# Substitutions in a minibinder against a Chloroflexota NUDIX hydrolase

An arginine surrounded by glutamates is the most distinctive residue at this site on a NUDIX hydrolase from Chloroflexota. It projects from a helix that also carries a leucine, an isoleucine and a histidine, with acidic loops nearby.

Target sequence: MILEEKTISSEIIYQGNVISLKVDTVELSNGIISTREIINHSGSVAIVALDNDNLSLLMVRQYRKAVEEAVLEVPAGTLEINEDPLICAHRELEEETGYAANHMEKIGSIMVSPGFLDEKTDIYFAKDLYLGNINPDDDEVLLLEKYSIQEILDLINREILTDAKTIAAIHYAIQKGKISI

The starting design, a helical minibinder of 92 residues: SVSRAALVRRVIAVVKTYPENDEARRLRREDAAALEAYEKFEAAAATGDLDLTFNAYRKLVKAFRKARRRLRRRERRERGGDGDRDRDRDRN

Predicted complex (target, then binder):
């Protein structure tokens, strides 16, 4: 209540395929009027996919234009409008890796950057993988890579792997006892 | 415990809600590829086969995504939009 900011007005500045940008005029609890630049996003999933050797994770490497680098990540993707997050996790895993999972379970969630972005990522653990329908998107280029859990932790420690949702997902999986060193 | 058949029916029911909204109806009305993908999805879902339904669902999602991009490009041009470069690659 004291921390809540009352929306007085809202103006959409840009409406894209993935995000929209708005500026809200807000009133603080002390009566001060201010503005908030807010990016709206439909939400996302991230999947810690344990290979059947129980030692390795399926990872993807893809170019991220916003940072102009190829980035090593867990499989992940944006919810489509009206899409159930569990269904999305299955869909994104298969699209990006070619594998389906007999076990898929939510293990956590994160706010990505709530200072300006309303994206929430639901984190899933997948195991008992089997080869699914390999049909990659025409406009999607990514590499499937397999790493031991220890290799991933080393990459994180050396700050070579720095993708926030990936780091969070790996540590959720360890903390929940789904994977171990 | 819930039978496998009941679980399969429940999953198909959840997936069938995906295209049941006003935006999806607009996409089907205004985009031929979106309509085709929707018709194939409905046919697959009607079989009650989970694998067929889920494969068609994935194709429907891709088709709607592409249709949404095409519609937004058209709307930008109609509002006096720019000499538009392909902004459909925002996700990269």
């Amino acid at each position: 209540m004291i921390l809540e900011e009352k929306t007085i007005s809202s103006e959409i500045i840009y409406q894209g395929n993935v995000i929209s940008l708005k500026v809200d005029t807000v009133e603080l609890s002390n009566g001060i009027i201010s503005t908030r630049e807010i990016i709206n996003h439909s939400g996302s999933v991230a999947i810690v996919a344990l290979d059947n050797d129980n030692l390795s994770l399926l990872m993807v490497r893809q170019y991220r234009k916003a940072v102009e680098e190829a980035v090593l990540e867990v499989p992940a993707g944006t919810l489509e409008i009206n899409e159930d997050p569990l269904i999305c996790a299955h869909r994104e895993l298969e699209e990006e890796t070619g594998y389906a999972a007999n076990h898929m379970e939510k293990i956590g969630s994160i706010m990505v950057s709530p200072g300006f972005l309303d994206e929430k990522t639901d984190i899933y653990f997948a195991k008992d993988l089997y080869l699914g329908n390999i049909n990659p998107d025409d406009d999607e280029v990514l590499l499937l890579e397999k790493y031991s859990i220890q290799e991933i932790l080393d990459l994180i420690n050396r700050e070579i792997l720095t993708d926030a949702k990936t780091i969070a997902a790996i540590h959720y999986a360890i903390q929940k006892g789904k994977i171990s060193i | 415990s819930v039978s496998r058949a009941a679980l399969v029916r429940r999953v198909i029911a959840v997936v069938k809600t995906y295209p049941e909204n006003d935006e999806a109806r607009r996409l089907r009305r205004e985009d031929a590829a979106a309509l085709e993908a929707y018709e194939k999805f409905e046919a697959a879902a009607a079989t009650g086969d989970l694998d067929l339904t889920f494969n068609a669902y994935r194709k429907l999602v891709k088709a709607f995504r592409k249709a949404r991009r095409r519609l937004r490009r058209r709307e930008r041009r109609e509002r006096g939009g720019d000499g538009d470069r392909d902004r459909d690659r925002d996700r990269n």

None of these binders has been made or assayed; structures and outcomes alike are computed. Each mutant is built on the working design, meaning the best so far, and compared with it.

## Valine 61 to lysine

Changing valine 61 to lysine is predicted to reduce affinity sharply. The valine, on the binder's fourth helix, rests against target Glu80 and Arg91, whereas the mutant cannot be placed reliably on the target. Lysine could pair with the glutamate, but presumably suffers from bringing extra length and positive charge beside the arginine. Valine stays.

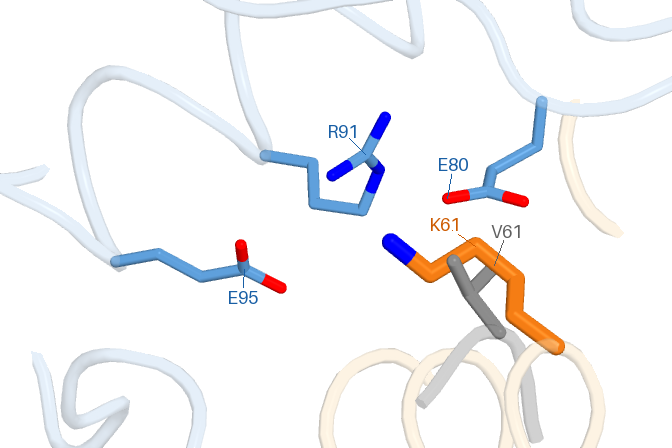
Valine 61 to lysine, with the old side chain gray, the new one orange, and target Glu80, Arg91 and Glu95 blue. Dashes in these pictures mark polar contacts in a single prediction; some don't hold up in repeat predictions, and the text doesn't count them.

## Tyrosine 57 to leucine

With tyrosine 57 changed to leucine, modelled engagement of the target falls steeply. One turn from position 61, the tyrosine lies against target Glu83 and Ile87 and hydrogen-bonds to the glutamate. Leucine has neither ring nor hydroxyl, which may be why no convincing complex emerges.

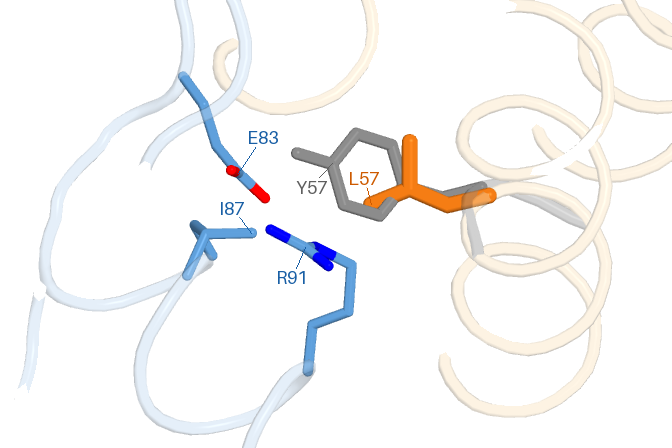
Tyrosine 57 to leucine, overlaid on the earlier pose, with target Glu83, Ile87 and Arg91.

## Tyrosine 57 to phenylalanine

If tyrosine 57 becomes phenylalanine, binding is expected to be poorer. The pose is again uncertain, though the penalty is smaller than with leucine. This suggests that the ring supplies useful packing, while the hydroxyl adds to it through the bond to target Glu83.

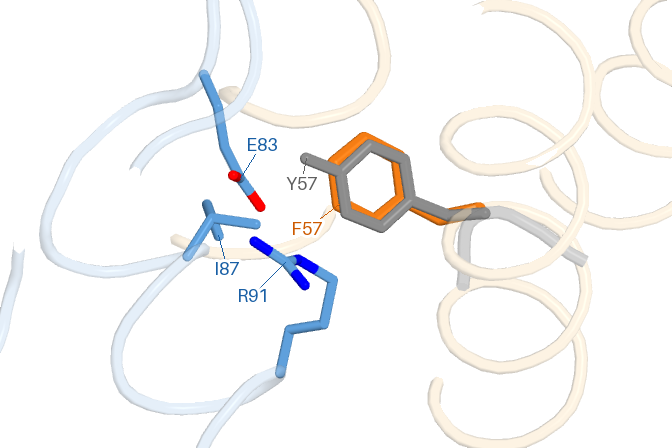
Tyrosine 57 to phenylalanine, with target Glu83, Ile87 and Arg91.

## Tyrosine 57 to arginine

Changing tyrosine 57 to arginine appears to leave predicted affinity much lower. Arginine might seem a natural partner for target Glu83, yet the mutant has no dependable pose. A flexible, charged chain probably replaces the ring poorly against target Ile87. The starting sequence remains the working design.

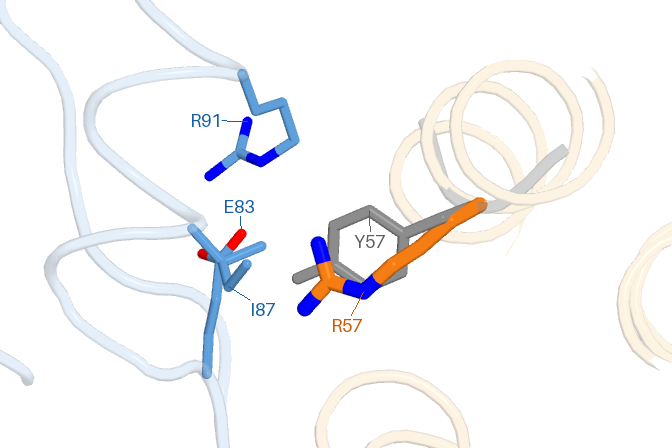
Tyrosine 57 to arginine, overlaid on the earlier pose, with target Glu83, Ile87 and Arg91.

## Arginine 58 to threonine and lysine 62 to arginine

The mutant combining arginine 58 to threonine with lysine 62 to arginine shows better predicted binding. In the fourth helix, position 58 gives up a salt bridge to target Glu94, keeps its contact with Arg91, and adds Glu95 and Ile134. Where the lysine only grazes the target, binder Arg62 forms a salt bridge with Glu95, hydrogen-bonds to the Asn135 backbone and leans on Asp137. Binder Phe54 also reaches target Ile134. The credit cannot be divided between the substitutions, and both enter the working design.

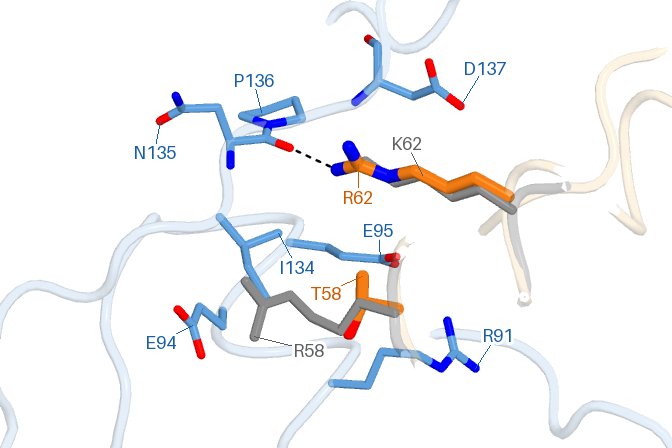
Arginine 58 to threonine and lysine 62 to arginine, with target Arg91, Glu94, Glu95 and Ile134 through Asp137.

## Binder arginine 91 to lysine

Relative to the working design, changing the binder's own arginine 91 to lysine is predicted to make little difference. This tail residue loses a salt bridge to target Asp139 and a contact with Glu140, and lysine finds no lasting partner. Such peripheral pairings are probably worth little, and the substitution is not kept.

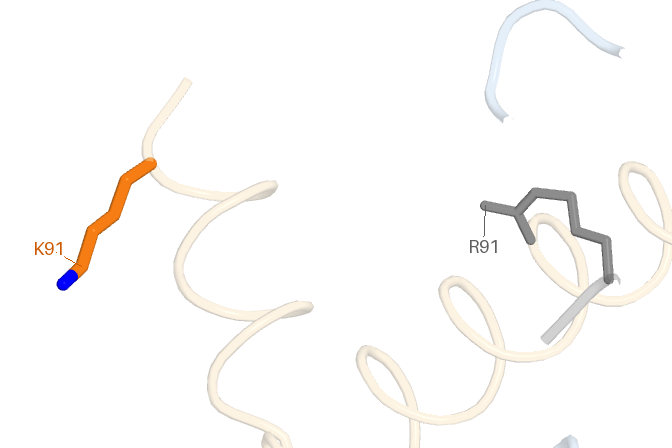
Binder arginine 91 to lysine, with the old binder overlaid on the new pose and no target residue near enough to draw.

## Arginine 62 to proline

Changing arginine 62 to proline is predicted to enhance affinity greatly. The arginine's salt bridge and hydrogen bond disappear, proline only skims target Glu95 and Asp137, and the binder repositions. Its Ser1 now meets target His103 and bonds to the Met104 backbone, while its Val2 reaches Leu86. Binder Val14, Val15 and Tyr18 let go of target Asp84, Ile87 and Glu80, respectively.

Proline usually strains a helix and makes little contact here, so the benefit plausibly comes from the new seating. It joins the working design.

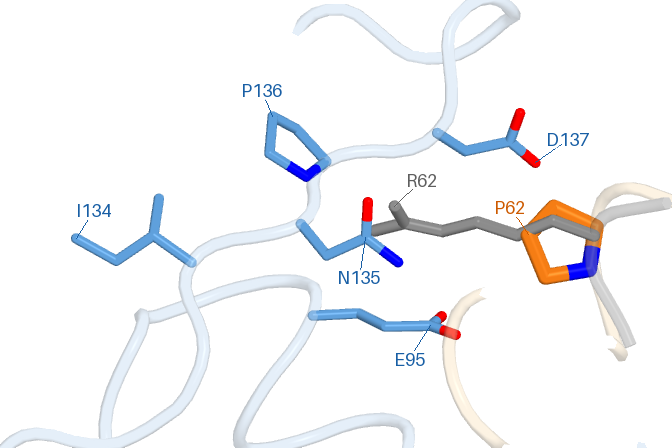
Arginine 62 to proline, with target Glu95 and Ile134 through Asp137.

## Tyrosine 18 to isoleucine and asparagine 55 to tyrosine

When tyrosine 18 becomes isoleucine and asparagine 55 becomes tyrosine, computed engagement weakens greatly. In the first helix, isoleucine preserves the contact with target Ile81. In the fourth, the new tyrosine scarcely meets target Asn133, against which the asparagine rests. Binder Val14 gains target Ile87, but binder Ser1 loses its bond to Met104 and binder Arg72 leaves Asn17. Either substitution could be responsible, and neither is kept.

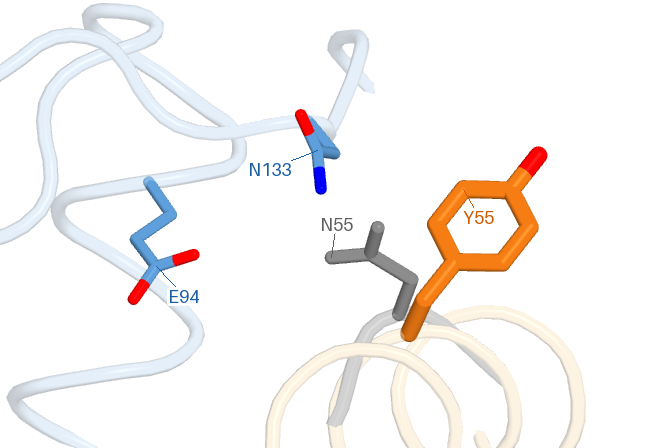
Asparagine 55 to tyrosine, with target Glu94 and Asn133.

## Tyrosine 18 to serine

If tyrosine 18 becomes serine, binding is expected to be far poorer. Serine loses target Ile81 and only brushes Asn82. The binder shifts, making new contacts with target Gln15, Asn82 and Arg91, but its Val14 and Thr17 release Asn82 and its Ser1 loses the Met104 bond. A large side chain on Ile81 may help hold the pose, and tyrosine stays.

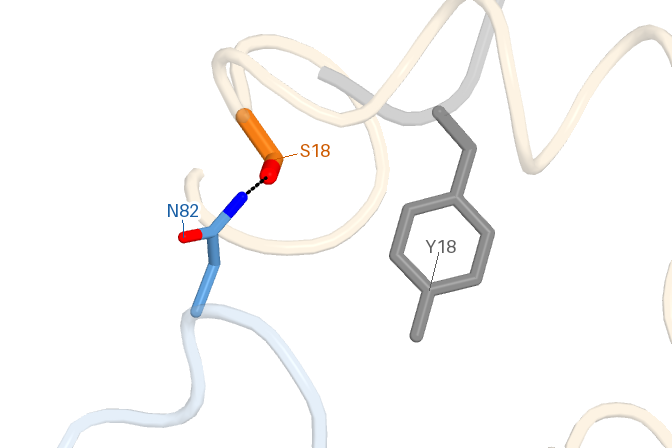
Tyrosine 18 to serine, with the old binder overlaid on the new pose, beside target Asn82.

## Phenylalanine 54 to tryptophan

Changing phenylalanine 54 to tryptophan appears to leave predicted affinity higher. From the fourth helix, phenylalanine covers target His90, Arg91 and Glu94. Tryptophan keeps these, extends to Ile87 and hydrogen-bonds to Glu94. The indole seems suited to this mixed surface, offering a broader ring to the isoleucine and an NH donor to the glutamate. It is carried forward.

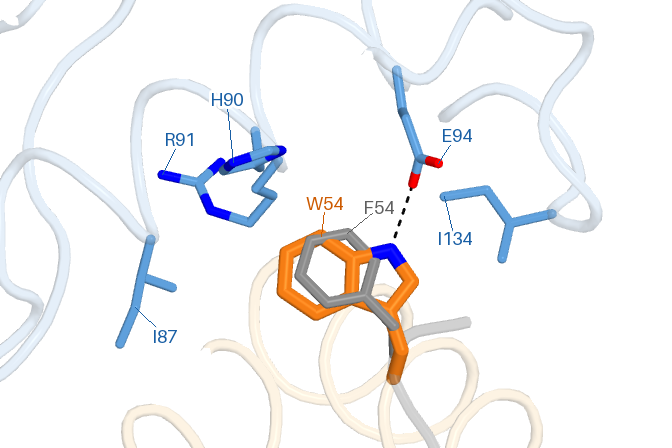
Phenylalanine 54 to tryptophan, with target Ile87, His90, Arg91, Glu94 and Ile134.

## Valine 11 to alanine

The valine 11 to alanine mutant shows poorer predicted binding. Valine, in the first helix, sits against target Ile87, which alanine hardly reaches. Binder Arg65 gains a salt bridge to target Glu95, while binder Ser1 loses its Met104 bond. The new charge pair apparently cannot repay the lost hydrophobic packing, and valine is retained.

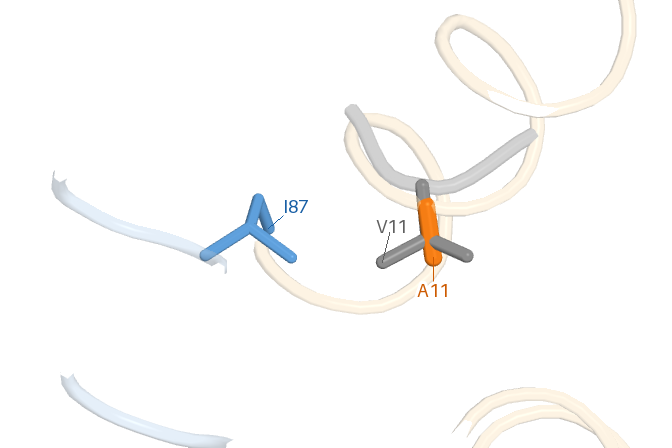
Valine 11 to alanine, with target Ile87.

## Leucine 7 to histidine and arginine 65 to glutamine

Relative to the working design, leucine 7 to histidine with arginine 65 to glutamine is predicted to bind far worse. The leucine, in the first helix, contacts target Ile87 and His90. The arginine, in the fourth, pairs with target Glu80 and Asp137 despite lying near Arg91. The mutant has no trustworthy pose, which could reflect poorer packing, lost charge pairing or both. Both substitutions are dropped.

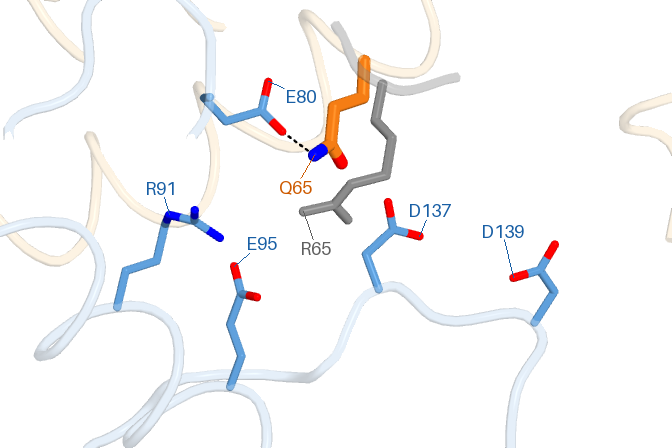
Arginine 65 to glutamine, with target Glu80, Arg91, Glu95, Asp137 and Asp139.

## Alanine 24 to asparagine

Changing alanine 24 to asparagine is computed to reduce affinity severely. The alanine, in the second helix, fits against target Ile81. Asparagine makes only glancing contact, and binder Tyr18 and Glu23 lose Ile81 too. The bond from binder Ser1 to Met104 also goes, although binder Lys66 gains a salt bridge to target Asp138. The larger, polar side chain probably disrupts the packing around Ile81, and alanine stays.

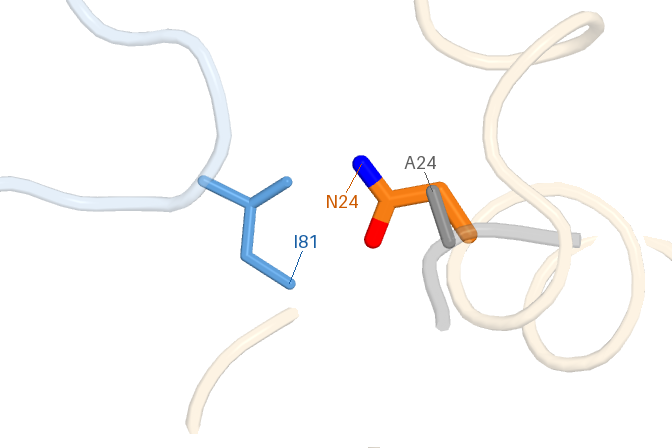
Alanine 24 to asparagine, with target Ile81.

## Arginine 69 to glutamine

With arginine 69 changed to glutamine, modelled engagement is essentially unchanged. The arginine, in the fourth helix, only brushes target Asn17 and Asp139, whereas glutamine hydrogen-bonds to Asp139. A bond at the rim may do little more than replace one to water. The substitution is not adopted.

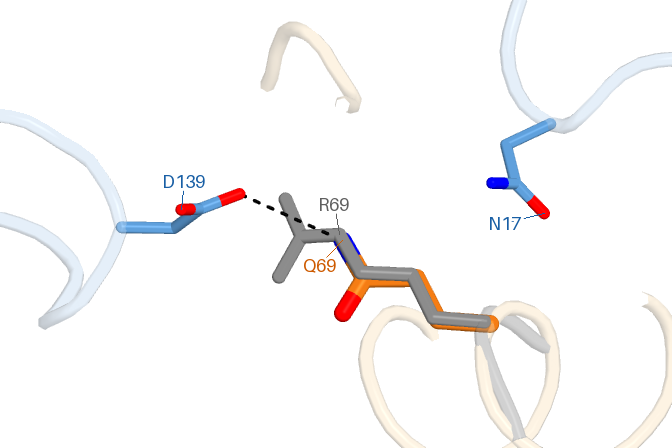
Arginine 69 to glutamine, with target Asn17 and Asp139.

## Proline 62 to leucine

If proline 62 becomes leucine, binding is expected to be comparable. Leucine makes fuller contact with target Asp137, and binder Arg65, Lys66 and Arg69 gain salt bridges to Glu95, Asp138 and Asp137, respectively, while binder Tyr57 loses target Arg91. Since leucine serves about as well, the earlier gain may owe more to removing arginine than to proline's rigidity. Proline remains.

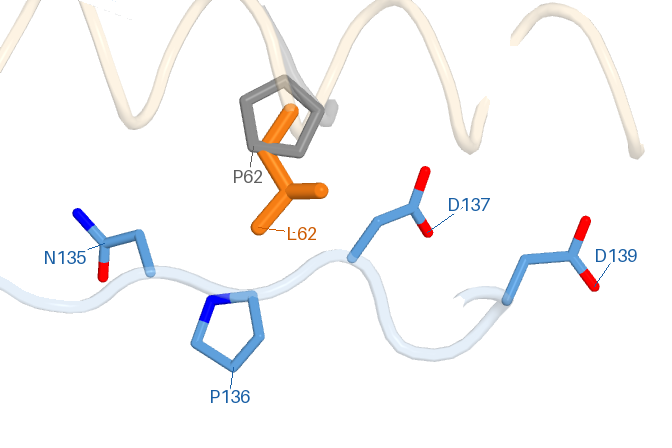
Proline 62 to leucine, with target Asn135, Pro136, Asp137 and Asp139.

## Asparagine 21 to glycine

Changing asparagine 21 to glycine appears to leave predicted affinity lower. This loop residue loses only faint contacts with target Ile81 and Asn82, and binder Lys66 gains a salt bridge to Asp138, so the contacts do not explain the result. Glycine may loosen the loop between the first two helices. Asparagine is kept.

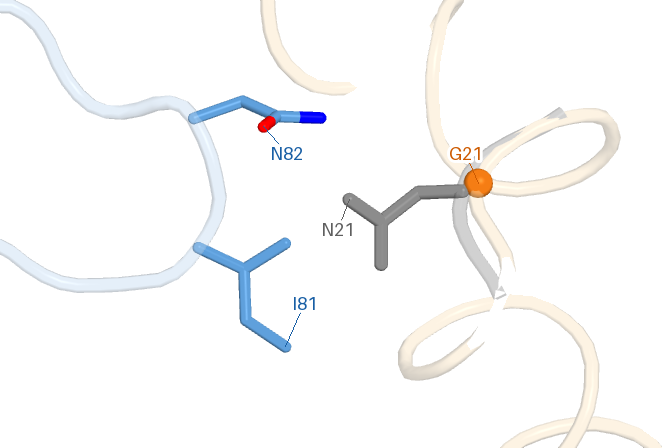
Asparagine 21 to glycine, with target Ile81 and Asn82.

## The final design

The best design overall combines phenylalanine 54 to tryptophan, arginine 58 to threonine and lysine 62 to proline, the last reached by way of arginine. It is predicted to bind far better than the start, with a confidently modelled interface.

Final sequence: SVSRAALVRRVIAVVKTYPENDEARRLRREDAAALEAYEKFEAAAATGDLDLTWNAYTKLVPAFRKARRRLRRRERRERGGDGDRDRDRDRN

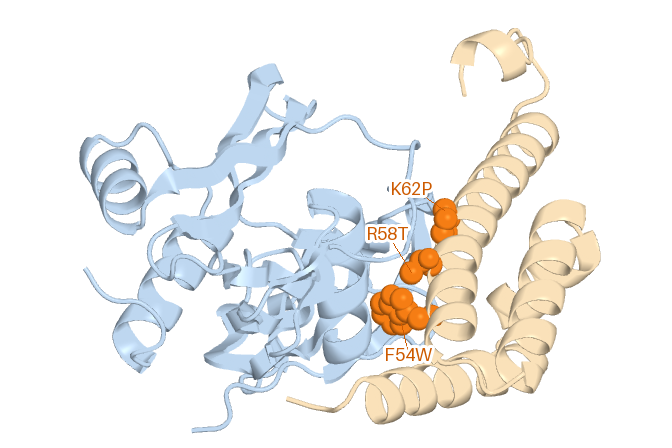
The final complex, with the target pale blue, the binder pale orange, and side chains that differ from the start as orange spheres.

## What this target wants from a binder

The predictions favor aromatic residues that can donate hydrogen bonds along the target helix: tryptophan at binder position 54, bonding to Glu94, and tyrosine at 57, bonding to the adjoining Glu83. Both cover target Ile87 and Arg91. Aliphatic residues complete this patch, with binder Leu7 and Val11 on Ile87 and binder Val61 against Glu80 and Arg91. Around target Ile81, they favor tyrosine at 18 and a small alanine at 24, with asparagine retained at 21.

At the edges, the favored design pairs its Arg10, Arg65 and Arg68 with target Asp84, Glu80 and Asp137, though no mutant isolates their value. Proline or leucine at 62 is preferred to arginine, while threonine at 58 is supported only as part of a pair.

The predictions argue against positive charge at 57 or 61, much smaller side chains at 11 or 18, asparagine at 24 and glycine at 21. Extra polar contacts to the target's Asp137 to Asp139 loop bring no dependable predicted gain, so close packing around target Ile81, Ile87 and Arg91 takes priority.